Interviewer: The target is a putative oxidoreductase from Actinomycetes, possibly just one domain of it: MQFGIMTVGDVTPDPVRGTTPTENERIKNTVRTAMKTEEVGLDVFATGQHHNPPFIAPANPPILMAHLAALTKNILLSTSTTLITTTDPVRIAEDYAYAQHLTDGRVDLMLGRGNTGPVYPWFGKDIRKGISLAVENYHLLRRLWREENLQWEGEAVPSAVRALWAWNC

The starting design is a 71-residue minibinder: MFLFHDDADIVLYEEIPIEYYAEDGKKNIIIFIIITKKGKLKIFARLAKASESEESADVLLKVINEVRRLL

Modelled complex:
């Protein structure tokens, strides 16, 4: 059983202070919240990924995890969620494998379709195919982490080859 | 190794809105309950529609610790 804090990276009024932070303050508050989550003995810290207001843009969970890897020792680092539809699965595989090495095995992701329809065209995607795209990209992602010399033909990613060496060492 | 490991197959996903009464007033909090296909249970707390400060993060930490104590 795991207990944790989830944040979505919104830039809105703080209910305690009554003021809206800058993006800089919000990013730094996210880092401090993650460190405090560990300090009080919780198991996991999860950050959102979004491309649009009123969220921190551009949201980049692997960069945050790499920064937190140096500032935390035991907490699991997760997402709520990694957007598997609007991010290339090869990039997801590479970035989070790198974060897993930096954290010595503390990356524990949650993947999601992404429910924000207006951002899909920014990446050449169609939310009406969002579920089938998410399912296809999820299966590709899992194989990218397990297999060397992977050959893939699909609607979203026509061909991908990835060695998983960095993940397994 | 890795890592994404819960298998990504979520069996249960529930959002439970609650009202938490702190000394300085009511806070709207969402509790997330996630059960994976392999039976892992994950419980998170989040502020409903608000940025976090150090002080509002302390409210979240109190709430999630109370949930942990009850479970």
């Amino acid at each position: 059983m795991q207990f944790g804090i989830m944040t979505v990276g919104d830039v809105t009024p703080d209910p305690v202070r009554g003021t809206t932070p800058t993006e800089n303050e919000r990013i730094k508050n996210t880092v401090r919240t993650a460190m405090k989550t560990e300090e009080v003995g919780l198991d996991v810290f999860a950050t959102g990924q979004h491309h649009n207001p009123p969220f921190i843009a551009p949201a980049n969970p692997p960069i945050l995890m790499a920064h937190l890897a140096a500032l935390t020792k035991n907490i699991l680092l997760s997402t709520s969620t990694t957007l598997i539809t609007t991010t290339d699965p090869v990039r997801i595989a590479e970035d989070y494998a790198y974060a897993q090495h930096l954290t010595d095995g503390r990356v524990d992701l949650m993947l999601g379709r992404g429910n924000t329809g207006p951002v899909y065209p920014w990446f050449g995607k169609d939310i009406r195919k969002g579920i089938s795209l998410a399912v296809e990209n999820y299966h590709l992602l899992r194989r990218l982490w397990r297999e060397e010399n992977l050959q893939w033909e699909g609607e979203a990613v026509p061909s991908a080859v990835r060695a998983l060496w960095a993940w397994n060492c | 190794m890795f890592l994404f490991h819960d298998d990504a197959d979520i069996v249960l996903y529930e959002e439970i809105p609650i009202e938490y009464y702190a000394e300085d007033g009511k806070k709207n909090i969402i509790i997330f309950i996630i059960i994976t296909k392999k039976g892992k249970l994950k419980i998170f707390a989040r502020l409903a529609k608000a940025s976090e400060s150090e002080e509002s993060a302390d409210v979240l930490l109190k709430v999630i610790n109370e949930v942990r104590r009850l479970l």

How does it sit on the target?

Designer: Its fourth strand pairs with the target strand running from Q2 to M6, setting binder F44 into a largely hydrophobic patch. The following loop hydrogen-bonds to target D10, T12 and D14, and the helix lays L60, L61 and I64 against a surface around target I5. These structures and every change in binding are computed, not measured.

Interviewer: Does the swap L3Q make a weaker or stronger partner for the target?

Designer: Neither, by prediction. On the binder's first strand, leucine rests against target Q100. Glutamine only grazes it, but binder F2 picks up the contact, which may compensate. The starting design remains the running best.

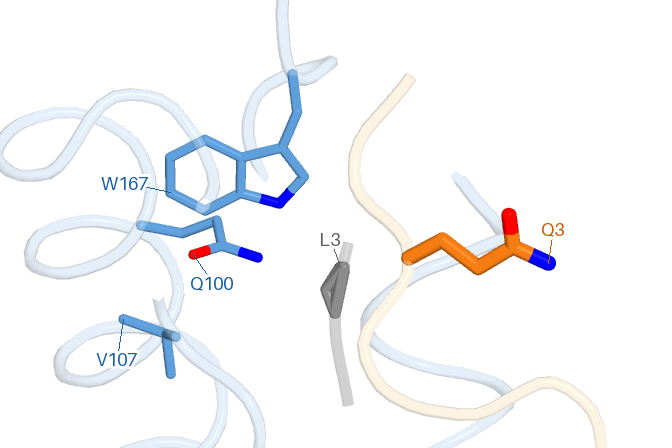
L3Q is shown near target Q100, V107 and W167, with the old side chain gray, the new one orange and target residues blue. In every panel, a dashed line is a polar contact in that particular model; the description keeps to bonds found in a majority of the models.

Interviewer: Does R68K show enhanced affinity over the running best?

Designer: No, predicted affinity is comparable, so R68 stays. Both long, basic side chains reach from the helix to lie against target F3 and hydrogen-bond to the backbone of target G41.

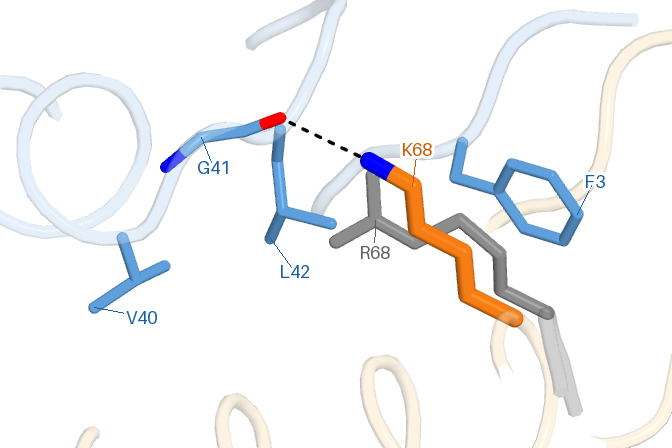
R68K is shown with target F3, V40, G41 and L42.

Interviewer: Is D9T an improvement?

Designer: No, it's modelled as on par and isn't kept. The loop aspartate hardly reaches target Y138, whereas threonine makes a backbone hydrogen bond with target L111. The binder's third strand loses contact with target M6 and M110, perhaps cancelling the gain.

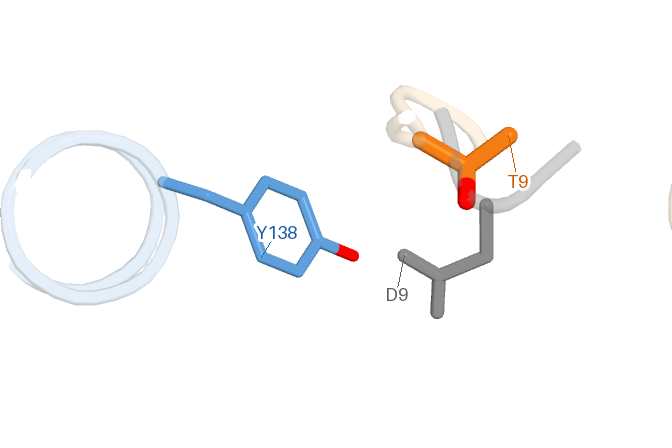
D9T is shown near target Y138, with the old binder laid onto the new pose.

Interviewer: Does R46Y+S53Y do anything to binding?

Designer: Yes, it's predicted to weaken it, and the pair is dropped. Strand residue R46 lies against target M6 and V8, and loop residue S53 hydrogen-bonds to target D14. The rings may be too bulky, but the variant can't be placed reliably, and neither swap can be blamed alone.

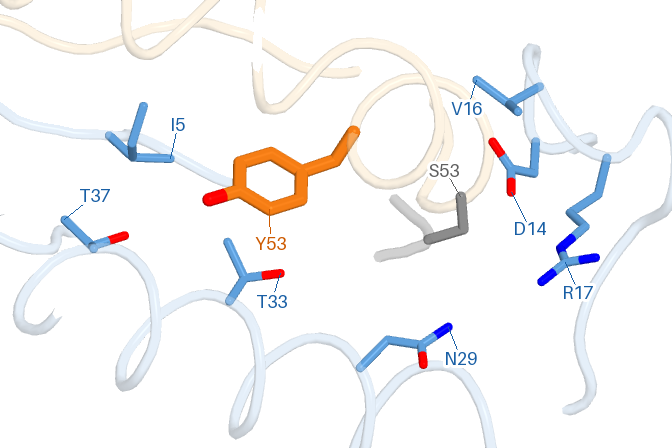
S53Y is laid onto the earlier pose near target D14, V16, R17 and N29.

Interviewer: Does F44D+A50L favor or disfavor binding?

Designer: It heavily disfavors predicted binding, so neither is kept. Binder F44 covers a patch including target I5, M6, V44 and M110, while A50 in the loop touches target P15 and bonds through its backbone to target D10. The variant's pose is uncertain. Burying a charge in place of the ring is plausibly costly, though the leucine could contribute.

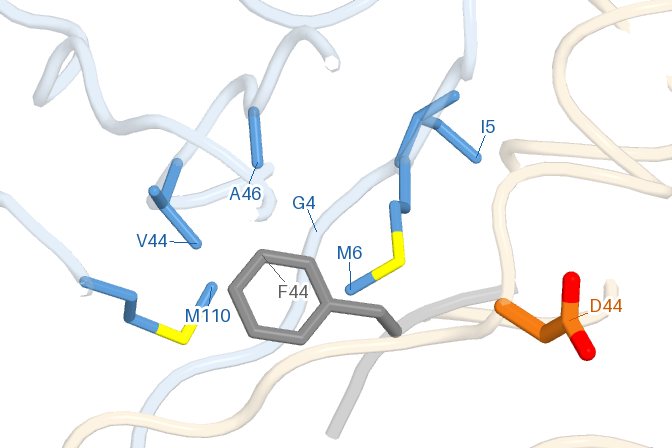
F44D is laid onto the earlier pose among target I5, M6, V44, A46 and M110.

Interviewer: Is the I64K variant a weaker or stronger partner?

Designer: Far weaker, the prediction says, so I64 stays. This helix isoleucine nestles among target F3, I5 and L42. No dependable pose emerges with lysine, probably because its charge suits such oily neighbors poorly.

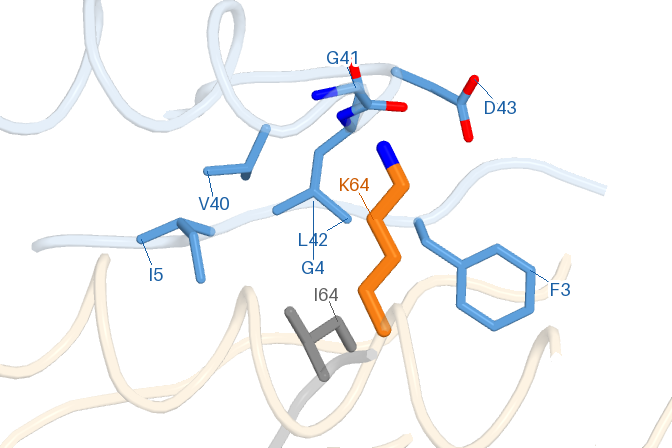
I64K is laid onto the earlier pose beside target F3, I5 and L42.

Interviewer: Does L61P enhance affinity?

Designer: No, computed affinity is comparable, and L61 stays. Proline keeps leucine's contacts with target I5 and V40 but loses target K36. The pose shifts, and binder S51 gives up hydrogen bonds to target D10 and T12. Proline usually strains a helix, though a new salt bridge from binder E54 to target R17 may offset the costs.

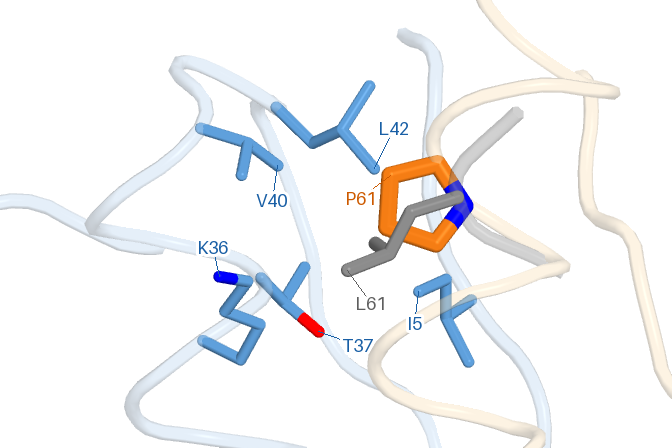
L61P is shown with target I5, K36, T37 and V40.

Interviewer: Is R46E+D58S an improvement over the running best?

Designer: No, it's a large predicted setback and is discarded. It replaces the strand arginine lying on target M6 and V8, and removes the helix's salt bridge to target K36. Either change could matter, and there is no trustworthy pose to explain the result.

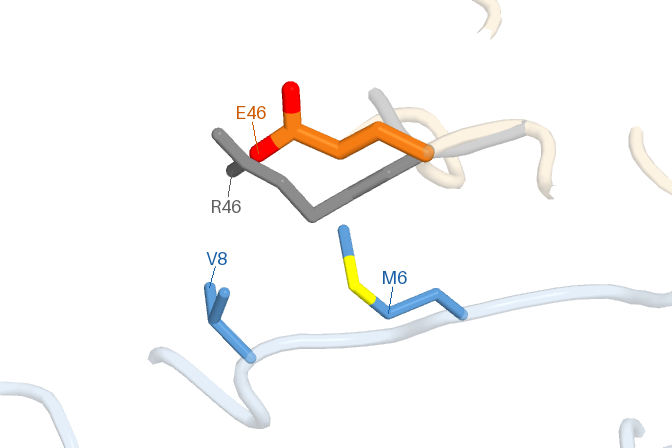
R46E is shown with target M6 and V8.

Interviewer: Does N65K affect binding at all?

Designer: Yes, it strengthens modelled binding and gives a new running best. The helix asparagine only brushes target L42, while lysine lies against target V40, and binder L61 trades that valine for target T37. Lysine's longer hydrocarbon stem may cover the edge of this hydrophobic patch while leaving its charge exposed.

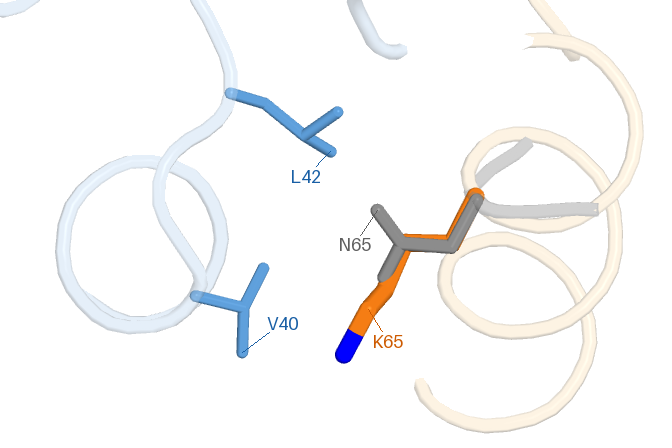
N65K is shown with target V40 and L42.

Interviewer: Does adding D6Q favor or disfavor binding?

Designer: It favors it in the prediction and is carried forward. The loop aspartate sits close to target D108, another negative charge. Glutamine instead hydrogen-bonds to the backbone of target V107 and L109, and rests against target D108, L109 and W145. Relief of repulsion and the new bonds probably both help.

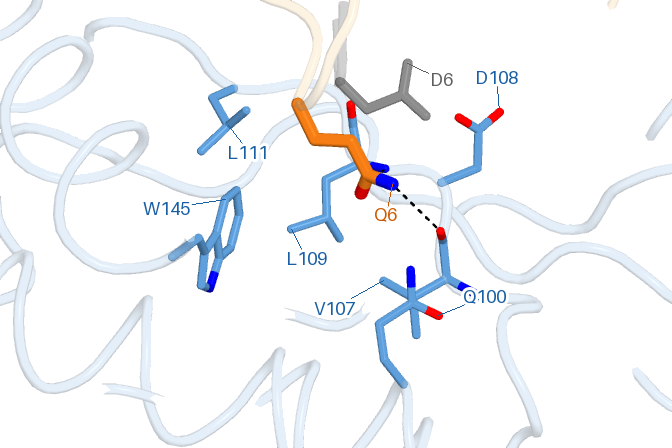
D6Q is shown with target V107, D108, L109 and W145.

Interviewer: Does K27Y+A50G make a weaker or stronger partner?

Designer: Stronger, as modelled, and both join the running best. On the third strand, lysine touches target P15 and bonds to its backbone. Tyrosine spreads across target P15 and V16 and hydrogen-bonds to target R17, which also gains a salt bridge from binder D24. Glycine loses alanine's backbone bond to target D10 and merely skims that loop. The broader ring or a more flexible turn could help, but this step doesn't separate them.

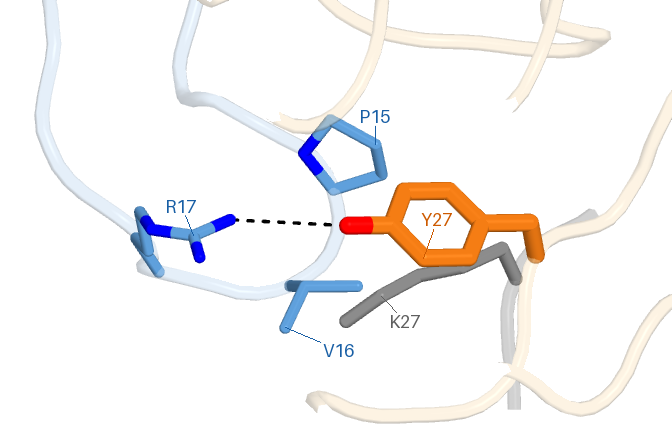
K27Y is shown with target P15, V16 and R17.

Interviewer: Does L3F+A45M show enhanced affinity?

Designer: No, expected affinity is greatly diminished, and the pair is dropped. Binder L3 now only grazes target T81, M110 and L111, while A45 pairs its backbone with target G4 and M6. Methionine might crowd that pairing, but the pose is unresolved and phenylalanine may share the blame.

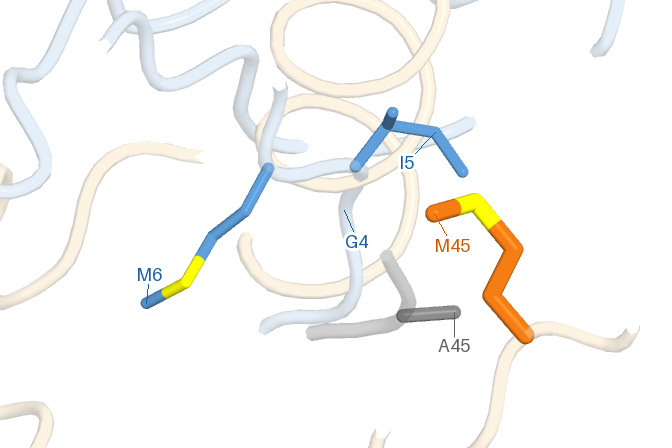
A45M is laid onto the earlier pose beside target G4, I5 and M6.

Interviewer: Is F32T+K42R an improvement?

Designer: No, it's predicted to be on par, so neither is carried forward. On the third strand, threonine touches target M6 as phenylalanine does. On the fourth, arginine preserves lysine's hydrogen bond to target Q2 and salt bridge to target D108, adding some packing. Both seem to do much the same jobs as before.

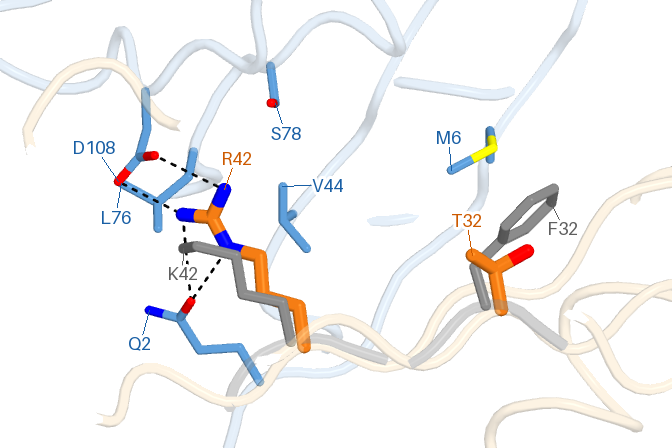
F32T+K42R is shown with target Q2, M6, V44 and D108.

Interviewer: Does A45K+V67F do anything to binding?

Designer: Yes, it sharply weakens computed binding and is set aside. Lysine keeps alanine's strand pairing with target G4 and M6, and helix position 67 scarcely meets target F3 with either side chain. Binder D24 and Y27 lose their bonds to target R17, but the contacts at the swapped positions don't explain so large a drop.

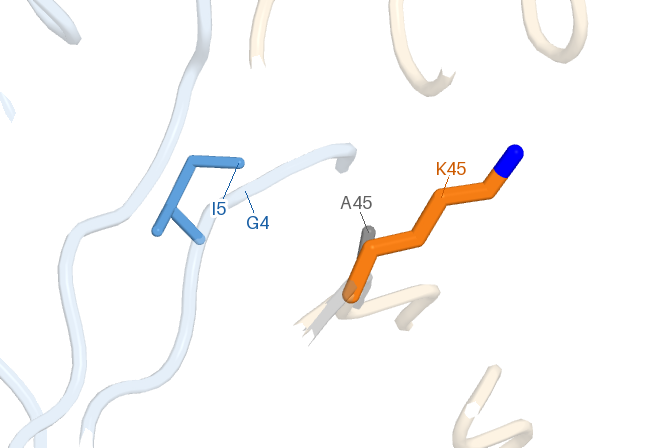
A45K is shown with target G4 and I5.

Interviewer: Would you say L71F favors or disfavors binding?

Designer: It's predicted to do neither, so L71 stays. At the binder's tail, both hydrophobic side chains lean on target M1 and F3, and the ring seems to offer no advantage.

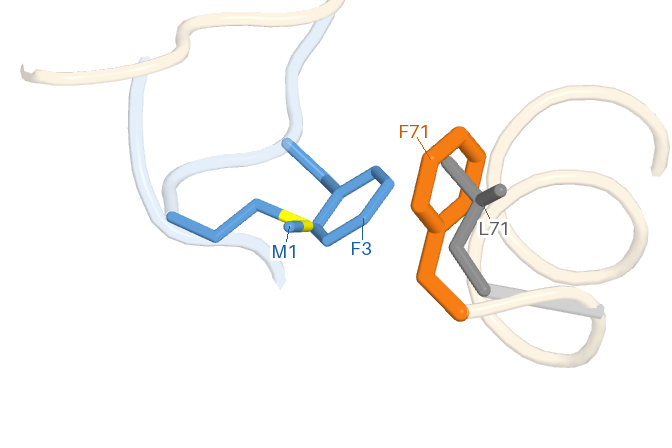
L71F is shown with target M1 and F3.

Interviewer: Is the F32T+L41T variant a weaker or stronger partner?

Designer: Stronger, by prediction, and it becomes the running best. Both strand positions keep their contacts: 32 with target M6, and 41 with target M1 and the backbone of Q2. Elsewhere, binder H5 gains contact with target D108 and binder I10 with target M110, while binder D7 no longer sits near the like charge of target D108. Threonine suits strands, which may help, but neither swap appears alone.

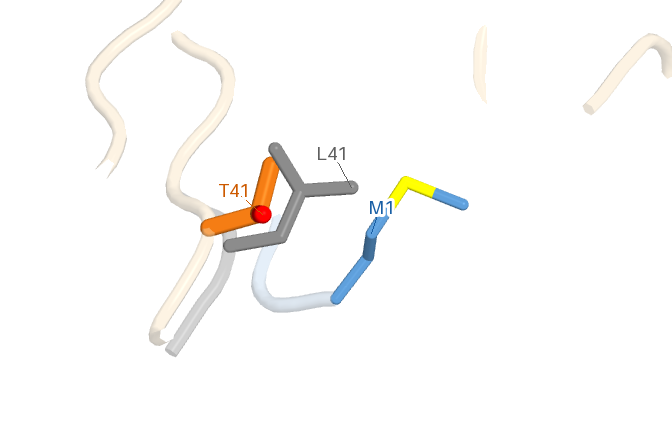
L41T is shown with target M1.

Interviewer: Which design comes out best overall?

Designer: The one carrying D6Q+K27Y+F32T+L41T+A50G+N65K, which has a confidently modelled interface and is predicted to bind far better than the start: MFLFHQDADIVLYEEIPIEYYAEDGKYNIIITIIITKKGKTKIFARLAKGSESEESADVLLKVIKEVRRLL

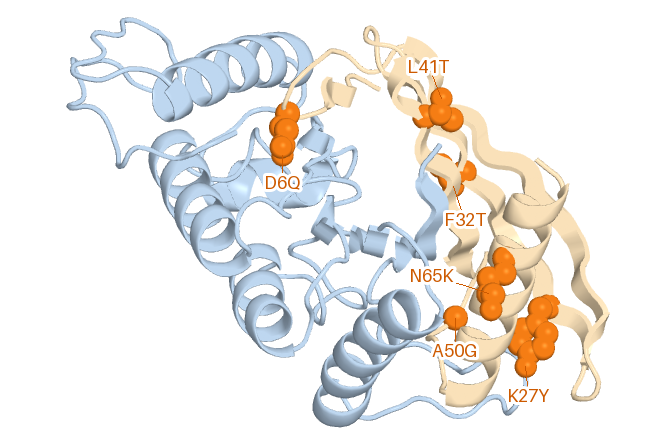
The whole final complex is shown with the target pale blue, the binder pale orange and side chains that differ from the start as orange spheres.

Interviewer: So what does this target want from a binder?

Designer: The predictions favor a strand that pairs with target Q2, G4 and M6 through binder positions 41, 43 and 45, supported by hydrophobic side chains at 44 and 64. A small residue at 45 looks safest, although both larger replacements come with a second swap.

Around that core, they favor a neutral hydrogen-bonding side chain at binder position 6, beside target D108, and a long one at 65 to reach target V40. Tyrosine at 27 with glycine at 50 is favored as a pair, as are threonines at 32 and 41. Either lysine or arginine appears to serve at 42 and 68, and either leucine or phenylalanine at 71.

They argue against charge at binder position 64, and probably at 44, and against an acid facing target D108. Binder R46, S53 and D58 are best left in place, though the evidence for them comes only from paired swaps.